The surface covered by the binder was largely nonpolar, made up of one face of a helix and the strands and loops beside it. It belonged to an archaeal protein of the polyketide cyclase/dehydrase and lipid transport family, and the binder was a nanobody.

Target sequence: MNRFRGITGRTVDVVRPVDAPAEVVWNLLVDTRRWPEWGPSITDVECADRRIESGTTGRVRLVGGIWIPFEVTYRDAYRWTWEVAGIPATGHRVEPYNGSCLAVFEVPVLAAGYAPVCRLALSRIADLAE

Starting nanobody: ELQLVESGGGLVQAGGSLTVSCAASGFTHIILVMGWSRQAPGKERELVAAIIFFGITGYADTVKGRFTISRDNAKNTLYLQMNSLKPEDTAMYYCAAQTLEGGLSGKGEYHYWGQGTQVTVSG

This is the structural model for those sequences.
């Protein structure tokens, strides 16, 4: 049985319990127009797909005015991953839990110092969802 | 509080190279984005290059292929290597940073700026 999900590198999880249905959090994660509301580095998004799918491409605008291309590399029912400027970046998933959920960002181990940014993003997601 | 101090500016002939540096101190901040902007006399400040924590870089079209931004995380220092310099690159070069604690509202503005270092390209 092949359970490869397209992303190979090692990651560490940043986890936030969210007192909201999993679908509410999931909608925040996949709607590109909502990314600036919770993505601490993202100020704008150019993407033809409002809601992402595997293979969706676009650009994110970061603080300082720089535009960076992205590609969504994998998406399934409550998880998606992407590359930013061709570099594998965070994974994002939601795990239903007792009528609420766990929101999880999967941080590449070589970028583990990015975890505080992910914690802030997850805090913002929780604020938006609850 | 985060302090940014630029150095390495100076006079250089057209076609030459120069590296400017920016030392960051006052470390209690997580720095998300660091970048270089420049301002020539009588002109608005413009983006030159930026780098984020993952090492992803971006450049203004006017400097692509000639300038390289890099960051030494151990020294908390940002660099801009400038090659094939032109008279139109003459400007005050400013280091800037966005921190996690500095209010990430999505406004696209740096919260911290250095004093600048002058780069003058003759010829």
């Amino acid at each position: 049985m092949n359970r490869f999900r397209g992303i190979t590198g090692r990651t560490v999880d940043v986890v936030r319990p969210v007192d909201a249905p999993a679908e509410v959090v999931w909608n925040l994660l996949v709607d590109t127009r909502r990314w600036p509301e919770w993505g601490p580095s993202i100020t704008d998004v150019e993407c033809a797909d409002r809601r992402i799918e595997s293979g969706t491409t676009g650009r994110v605008r970061l603080v300082g005015g720089i535009w960076i291309p992205f590609e969504v590399t994998y998406r399934d029912a409550y998880r998606w991953t992407w590359e930013v400027a061709g570099i594998p970046a965070t994974g994002h998933r939601v795990e239903p839990y007792n009528g609420s959920c766990l929101a999880v960002f999967e941080v590449p181990v070589l970028a583990a110092g990015y975890a505080p940014v992910c914690r802030l993003a997850l805090s913002r997601i929780a604020d938006l969802a609850e | 509080e985060l302090q940014l101090v630029e150095s390495g500016g100076g006079l250089v002939q057209a076609g030459g190279s120069l590296t400017v540096s920016c030392a960051a101190s006052g470390f209690t901040h997580i720095i998300l984005v660091m970048g270089w902007s420049r301002q020539a006399p009588g002109k608005e400040r413009e983006l030159v290059a930026a780098i984020i924590f993952f090492g992803i870089t971006g450049y203004a079209d006017t400097v692509k292929g000639r300038f390289t931004i890099s960051r030494d995380n151990a020294k908390n220092t940002l660099y801009l290597q400038m090659n094939s310099l032109k008279p139109e690159d003459t400007a005050m070069y400013y280091c800037a940073a966005q921190t996690l604690e500095g209010g990430l509202s999505g406004k696209g503005e740096y919260h911290y700026w250095g004093q600048g270092t002058q780069v003058t390209v003759s010829g």

Every structure and binding outcome here was computed, not measured. Residues are numbered sequentially along each chain, not by an antibody scheme. Each variant was made from, and compared with, the best design so far, called the incumbent.

The first round made Ile30→Thr in CDR1, where isoleucine grazed Pro116 and Val117 of the target helix. All told, the variant was predicted to bind about as before, and the starting design remained the incumbent. Threonine made no steady contact, suggesting that little depended on this marginal position.

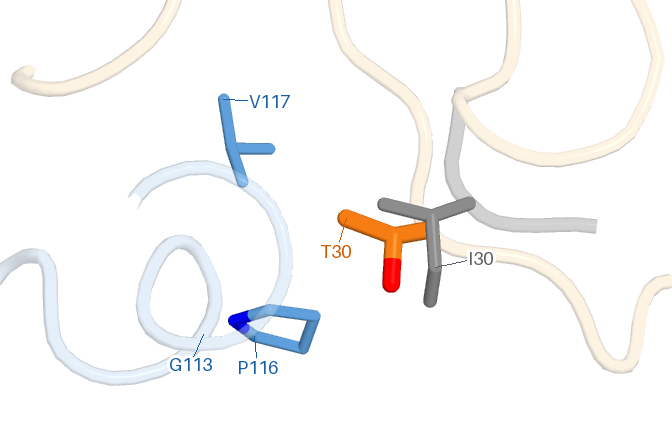
Ile30→Thr near target Gly113, Pro116 and Val117, with the old side chain gray, the new one orange and target residues blue. Each close-up shows one of several predicted models, with close polar atoms joined by dashes; only those that persist from model to model count as bonds in the text.

Leu32→Met changed a CDR1 residue that rested on target Val117. In a word, the prediction was neutral, and leucine stayed. Methionine kept that contact and also reached target Pro40, apparently serving as an equivalent nonpolar filler.

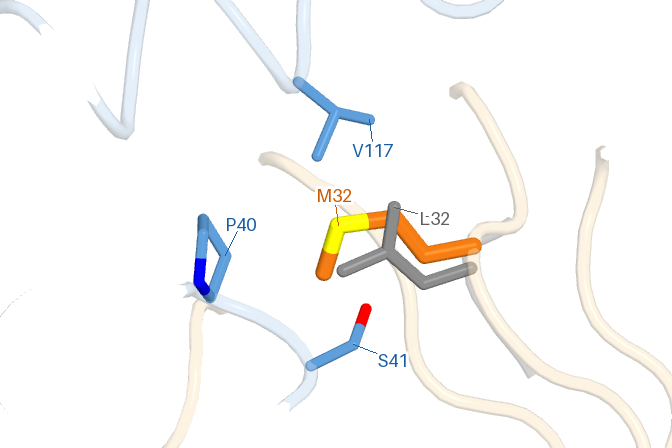
Leu32→Met with target Pro40, Ser41 and Val117.

In CDR2, Phe53→Asn replaced a ring that lay against target Gly113 and Tyr114. The modelled grip was tighter than before, and the variant became the incumbent. Asparagine still met Tyr114 and formed a hydrogen bond to the backbone of Gly113, although binder Ile52 lost contact with target Leu62. A small amide may have suited the exposed backbone of the helix better than a bulky ring.

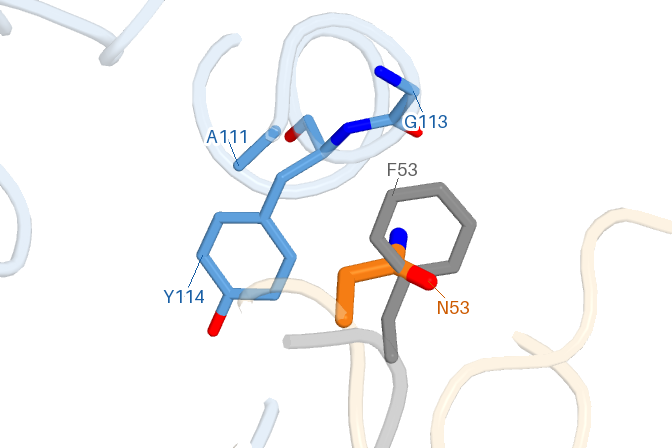
Phe53→Asn with target Ala111, Gly113 and Tyr114.

Val33→Phe enlarged a CDR1 side chain that touched Val63 in a target loop. On balance, predicted binding was weaker, so valine was kept. The ring reached target Ser41 as well as Val63, but binder Leu100 parted from target Val117. The added bulk may have disturbed the seating of CDR3 on the helix.

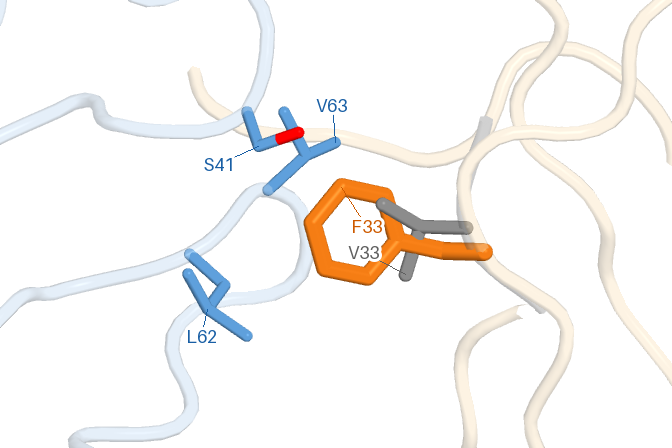
Val33→Phe with target Ser41, Leu62 and Val63.

Gln98→Ala shortened a CDR3 residue that also leaned on target Val63. The computed verdict, in a word, was better, and the substitution was carried forward. Alanine retained the contact, plausibly sparing a polar amide an awkward place beside a nonpolar side chain. The hydrogen bond from binder Asn53 to target Gly113 disappeared, so that bond was apparently dispensable.

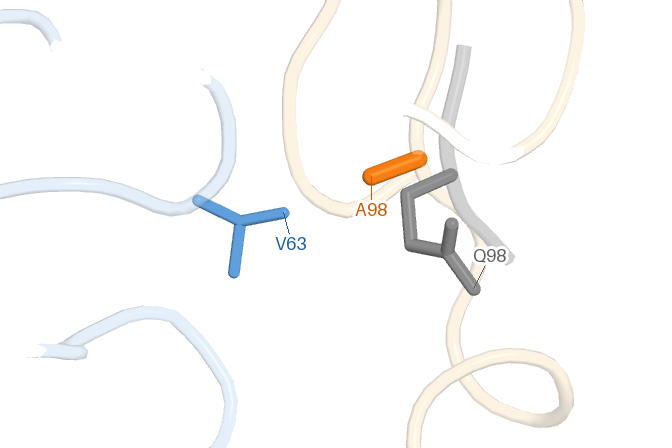
Gln98→Ala with target Val63.

Leu32→Phe returned to the CDR1 leucine, which by then contacted target Pro40 and Val117. The predicted grip was looser, and the incumbent stood. Phenylalanine added target Ser41 and Val63, but binder Val33, Phe54 and Leu100 lost target Val63, Pro108 and Leu120, respectively. Since flexible methionine had been tolerated, the rigid ring probably crowded the site.

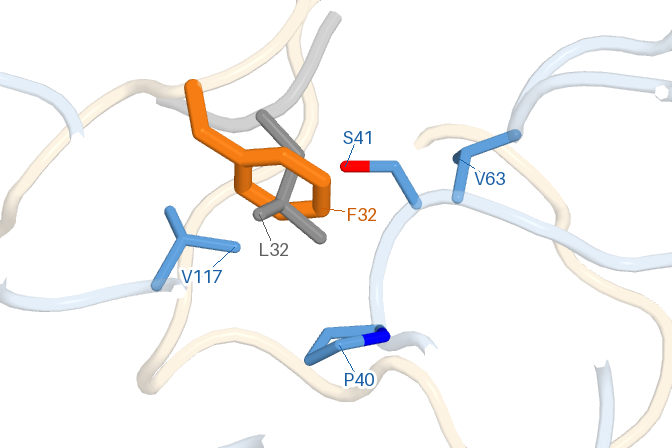
Leu32→Phe with target Pro40, Ser41, Val63 and Val117.

Glu109→Ile altered a CDR3 residue that only brushed target Val63 and Gly64. Overall, the variant was expected to bind far more weakly, and it was set aside. Isoleucine still grazed Gly64, while binder Leu47, Phe54 and Leu100 lost target Gly64, Pro108 and Val117, respectively. The local contacts did not explain so large a drop, though a β-branched residue might have reshaped CDR3.

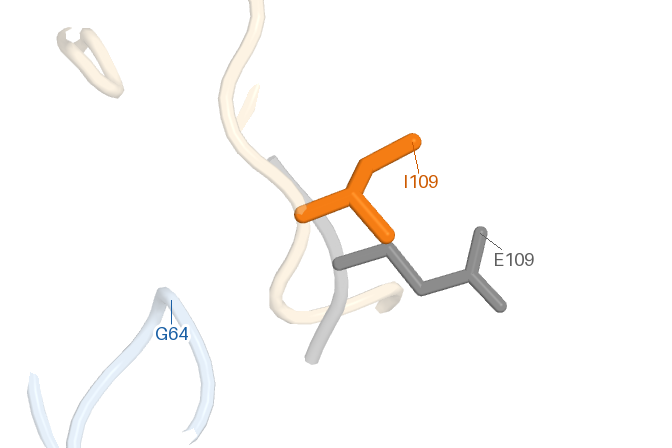
Glu109→Ile with target Gly64.

Ile56→Leu moved the branch point of a CDR2 side chain nestled among target Ile68, Val84 and Ile87. Put briefly, the prediction was far worse, and isoleucine stayed. Leucine kept those partners and added target Ala85, and binder Leu104 gained target Pro40. However, the binder's framework Leu47 left target Gly64 and Gly65, and its Phe54 left target Pro108. With size and polarity essentially unchanged, shape was the likely cause.

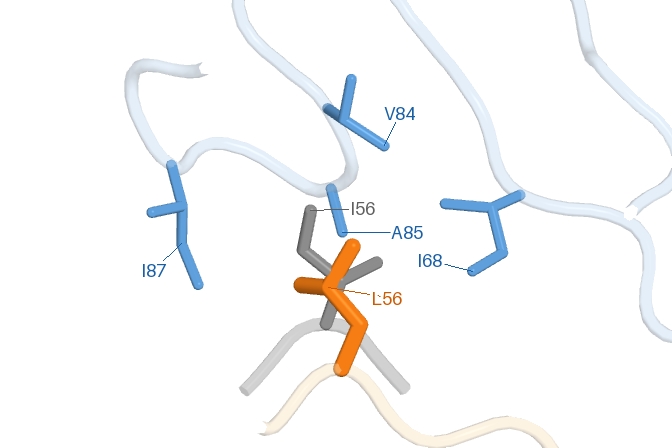
Ile56→Leu with target Ile68, Val84, Ala85 and Ile87.

The next round paired Gly103→Ala with Leu104→Asn in CDR3. The glycine had skimmed target Arg124, and the leucine had no steady partner. The computed grip was tighter, and both substitutions entered the incumbent. Ala103 lightly touched target Pro40 and Arg124, while Asn104 formed a hydrogen bond to that arginine. Binder Leu32 also gained target Ser41, and binder Val33 eased away from target Val63. An acceptor facing arginine offered a plausible explanation, but neither substitution was tested alone.

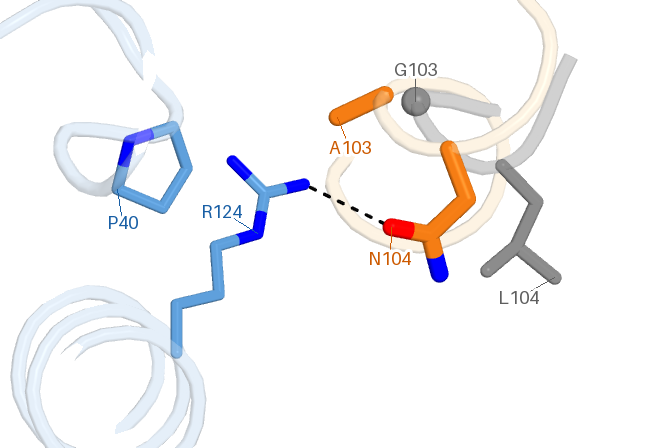
Gly103→Ala and Leu104→Asn with target Pro40 and Arg124.

Ile30→Thr was then tried on the new incumbent, whose isoleucine sat against target Pro116. All told, predicted binding was about the same, and isoleucine was retained. Threonine only grazed target Pro116 and Val117. Binder Leu32 exchanged target Ser41 for Pro40, and binder Ile52 lost target Leu62. Packing at position 30 again seemed to count for little.

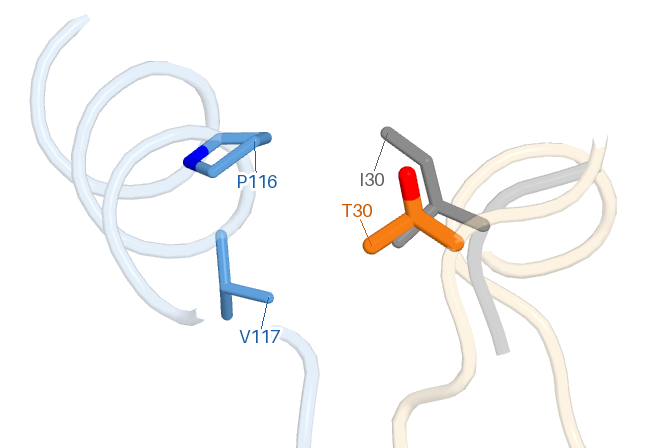
Ile30→Thr with target Pro116 and Val117.

Tyr110→Glu replaced a CDR3 ring that lay over target Gly64. The computed result, in short, was far worse, and tyrosine stayed. The variant could not be placed reliably on the target, so its contacts were unknown. Glycine leaves the backbone open to a flat ring, and a charged carboxylate was probably a poor substitute.

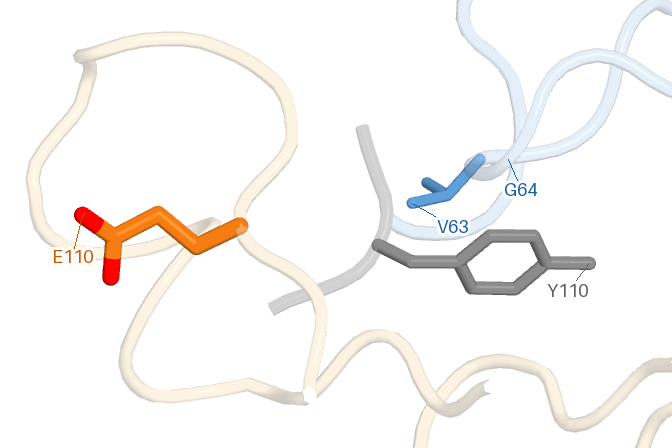
Tyr110→Glu laid onto the incumbent's pose, with target Val63 and Gly64.

Val33→Leu lengthened the CDR1 valine, by then only in glancing contact with target Val63. The modelled grip was far looser, and the incumbent was unchanged. Leucine settled against Val63, but binder Leu32 lost target Ser41 and binder Ile52 lost target Leu62. Both larger residues tried here had cost contacts elsewhere, which suggested room for little more than valine.

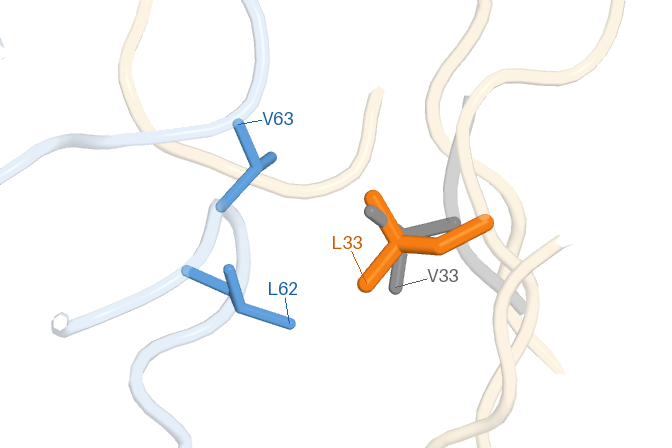
Val33→Leu with target Leu62 and Val63.

Phe54→Ile removed a CDR2 ring that spanned target Ala89, Thr90, Pro108, Ala111 and Tyr114. Taken as a whole, the variant was predicted to bind much as before, and phenylalanine stayed. Isoleucine kept only Ala111 and Tyr114, so nonpolar contact with these may have supplied most of the position's value.

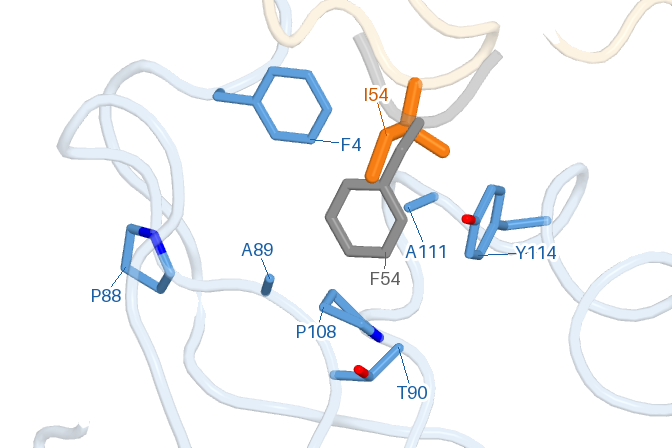
Phe54→Ile with target Ala89, Thr90, Pro108, Ala111, Tyr114 and neighboring residues.

His29→Gly removed a CDR1 side chain that had no lasting contact with the target. In a word, the prediction was better, and the variant became the incumbent. Glycine made no steady contact either, so the contacts did not explain the gain. Its backbone freedom may have eased the conformation of the loop.

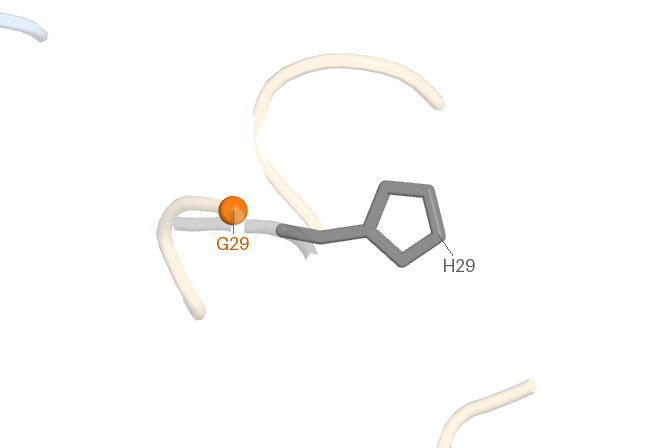
His29→Gly, with no target residue close enough to be drawn.

Ala50→Lys in CDR2 came together with Gly108→Val in CDR3. The alanine had rested on target Ile66, and the glycine had shared a backbone-to-backbone hydrogen bond with target Gly64. The predicted grip was far looser, and neither substitution was kept. No dependable model of the complex emerged. A long, charged side chain facing isoleucine, or a branched one hindering the close approach of the backbones, could have been responsible, but their effects could not be separated.

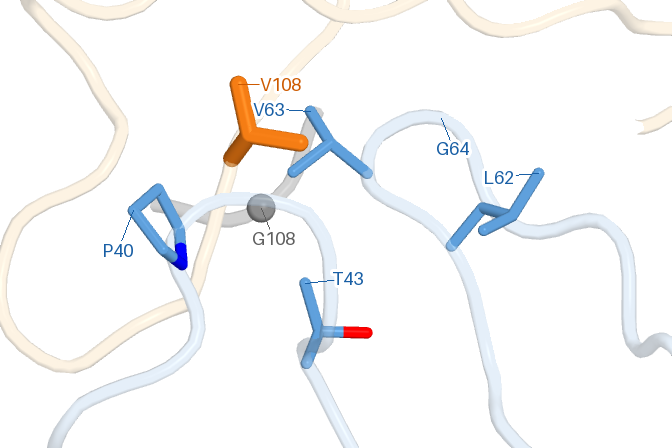
Gly108→Val laid onto the incumbent's pose, with target Pro40, Thr43, Leu62, Val63 and Gly64.

The best design of the series carried His29→Gly, Phe53→Asn, Gln98→Ala, Gly103→Ala and Leu104→Asn. It ranked far above the start in predicted binding, and its interface was modelled with confidence.

Final nanobody: ELQLVESGGGLVQAGGSLTVSCAASGFTGIILVMGWSRQAPGKERELVAAIINFGITGYADTVKGRFTISRDNAKNTLYLQMNSLKPEDTAMYYCAAATLEGANSGKGEYHYWGQGTQVTVSG

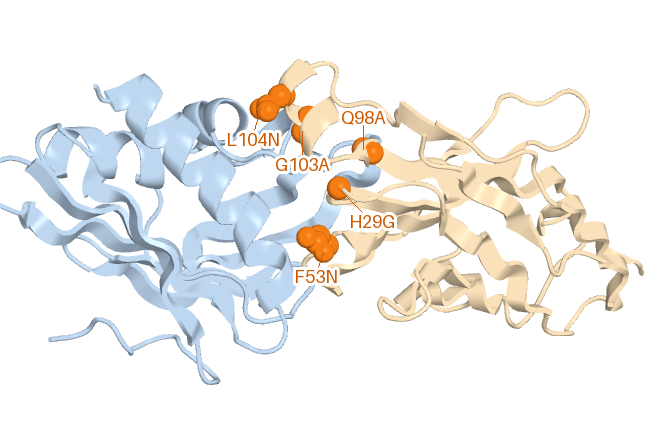
The final complex, with the target pale blue, the binder pale orange and the side chains that differ from the start as orange spheres.

The predictions favored a closely fitted nonpolar interface with a few well-placed polar groups. Along the target helix, binder Leu32 and Leu100 covered Val117, with Leu100 extending to target Pro116 and Leu120. Asparagine was preferred to phenylalanine at binder position 53, beside target Tyr114, and the Ala103–Asn104 pair offered hydrogen bonds to target Arg124. Along the target stretch from Leu62 to Ile66, the favored binder presented small Ala50, Ala98 and Gly108, aliphatic Leu47 and Ile52, and the ring of Tyr110. Against target Val84 and Ile87, position 56 favored isoleucine over its isomer. Glycine at binder position 29 and glutamate at 109 were preferred despite little or no contact, while positions 30, 32 and 54 tolerated threonine, methionine and isoleucine, respectively.

The predictions argued against a ring at binder position 32, larger side chains at 33, leucine at 56, isoleucine at 109, glutamate at 110, and lysine at 50 combined with valine at 108. On this surface, extra contacts from one side chain often came at the expense of others, and the fit of the whole interface was the better guide.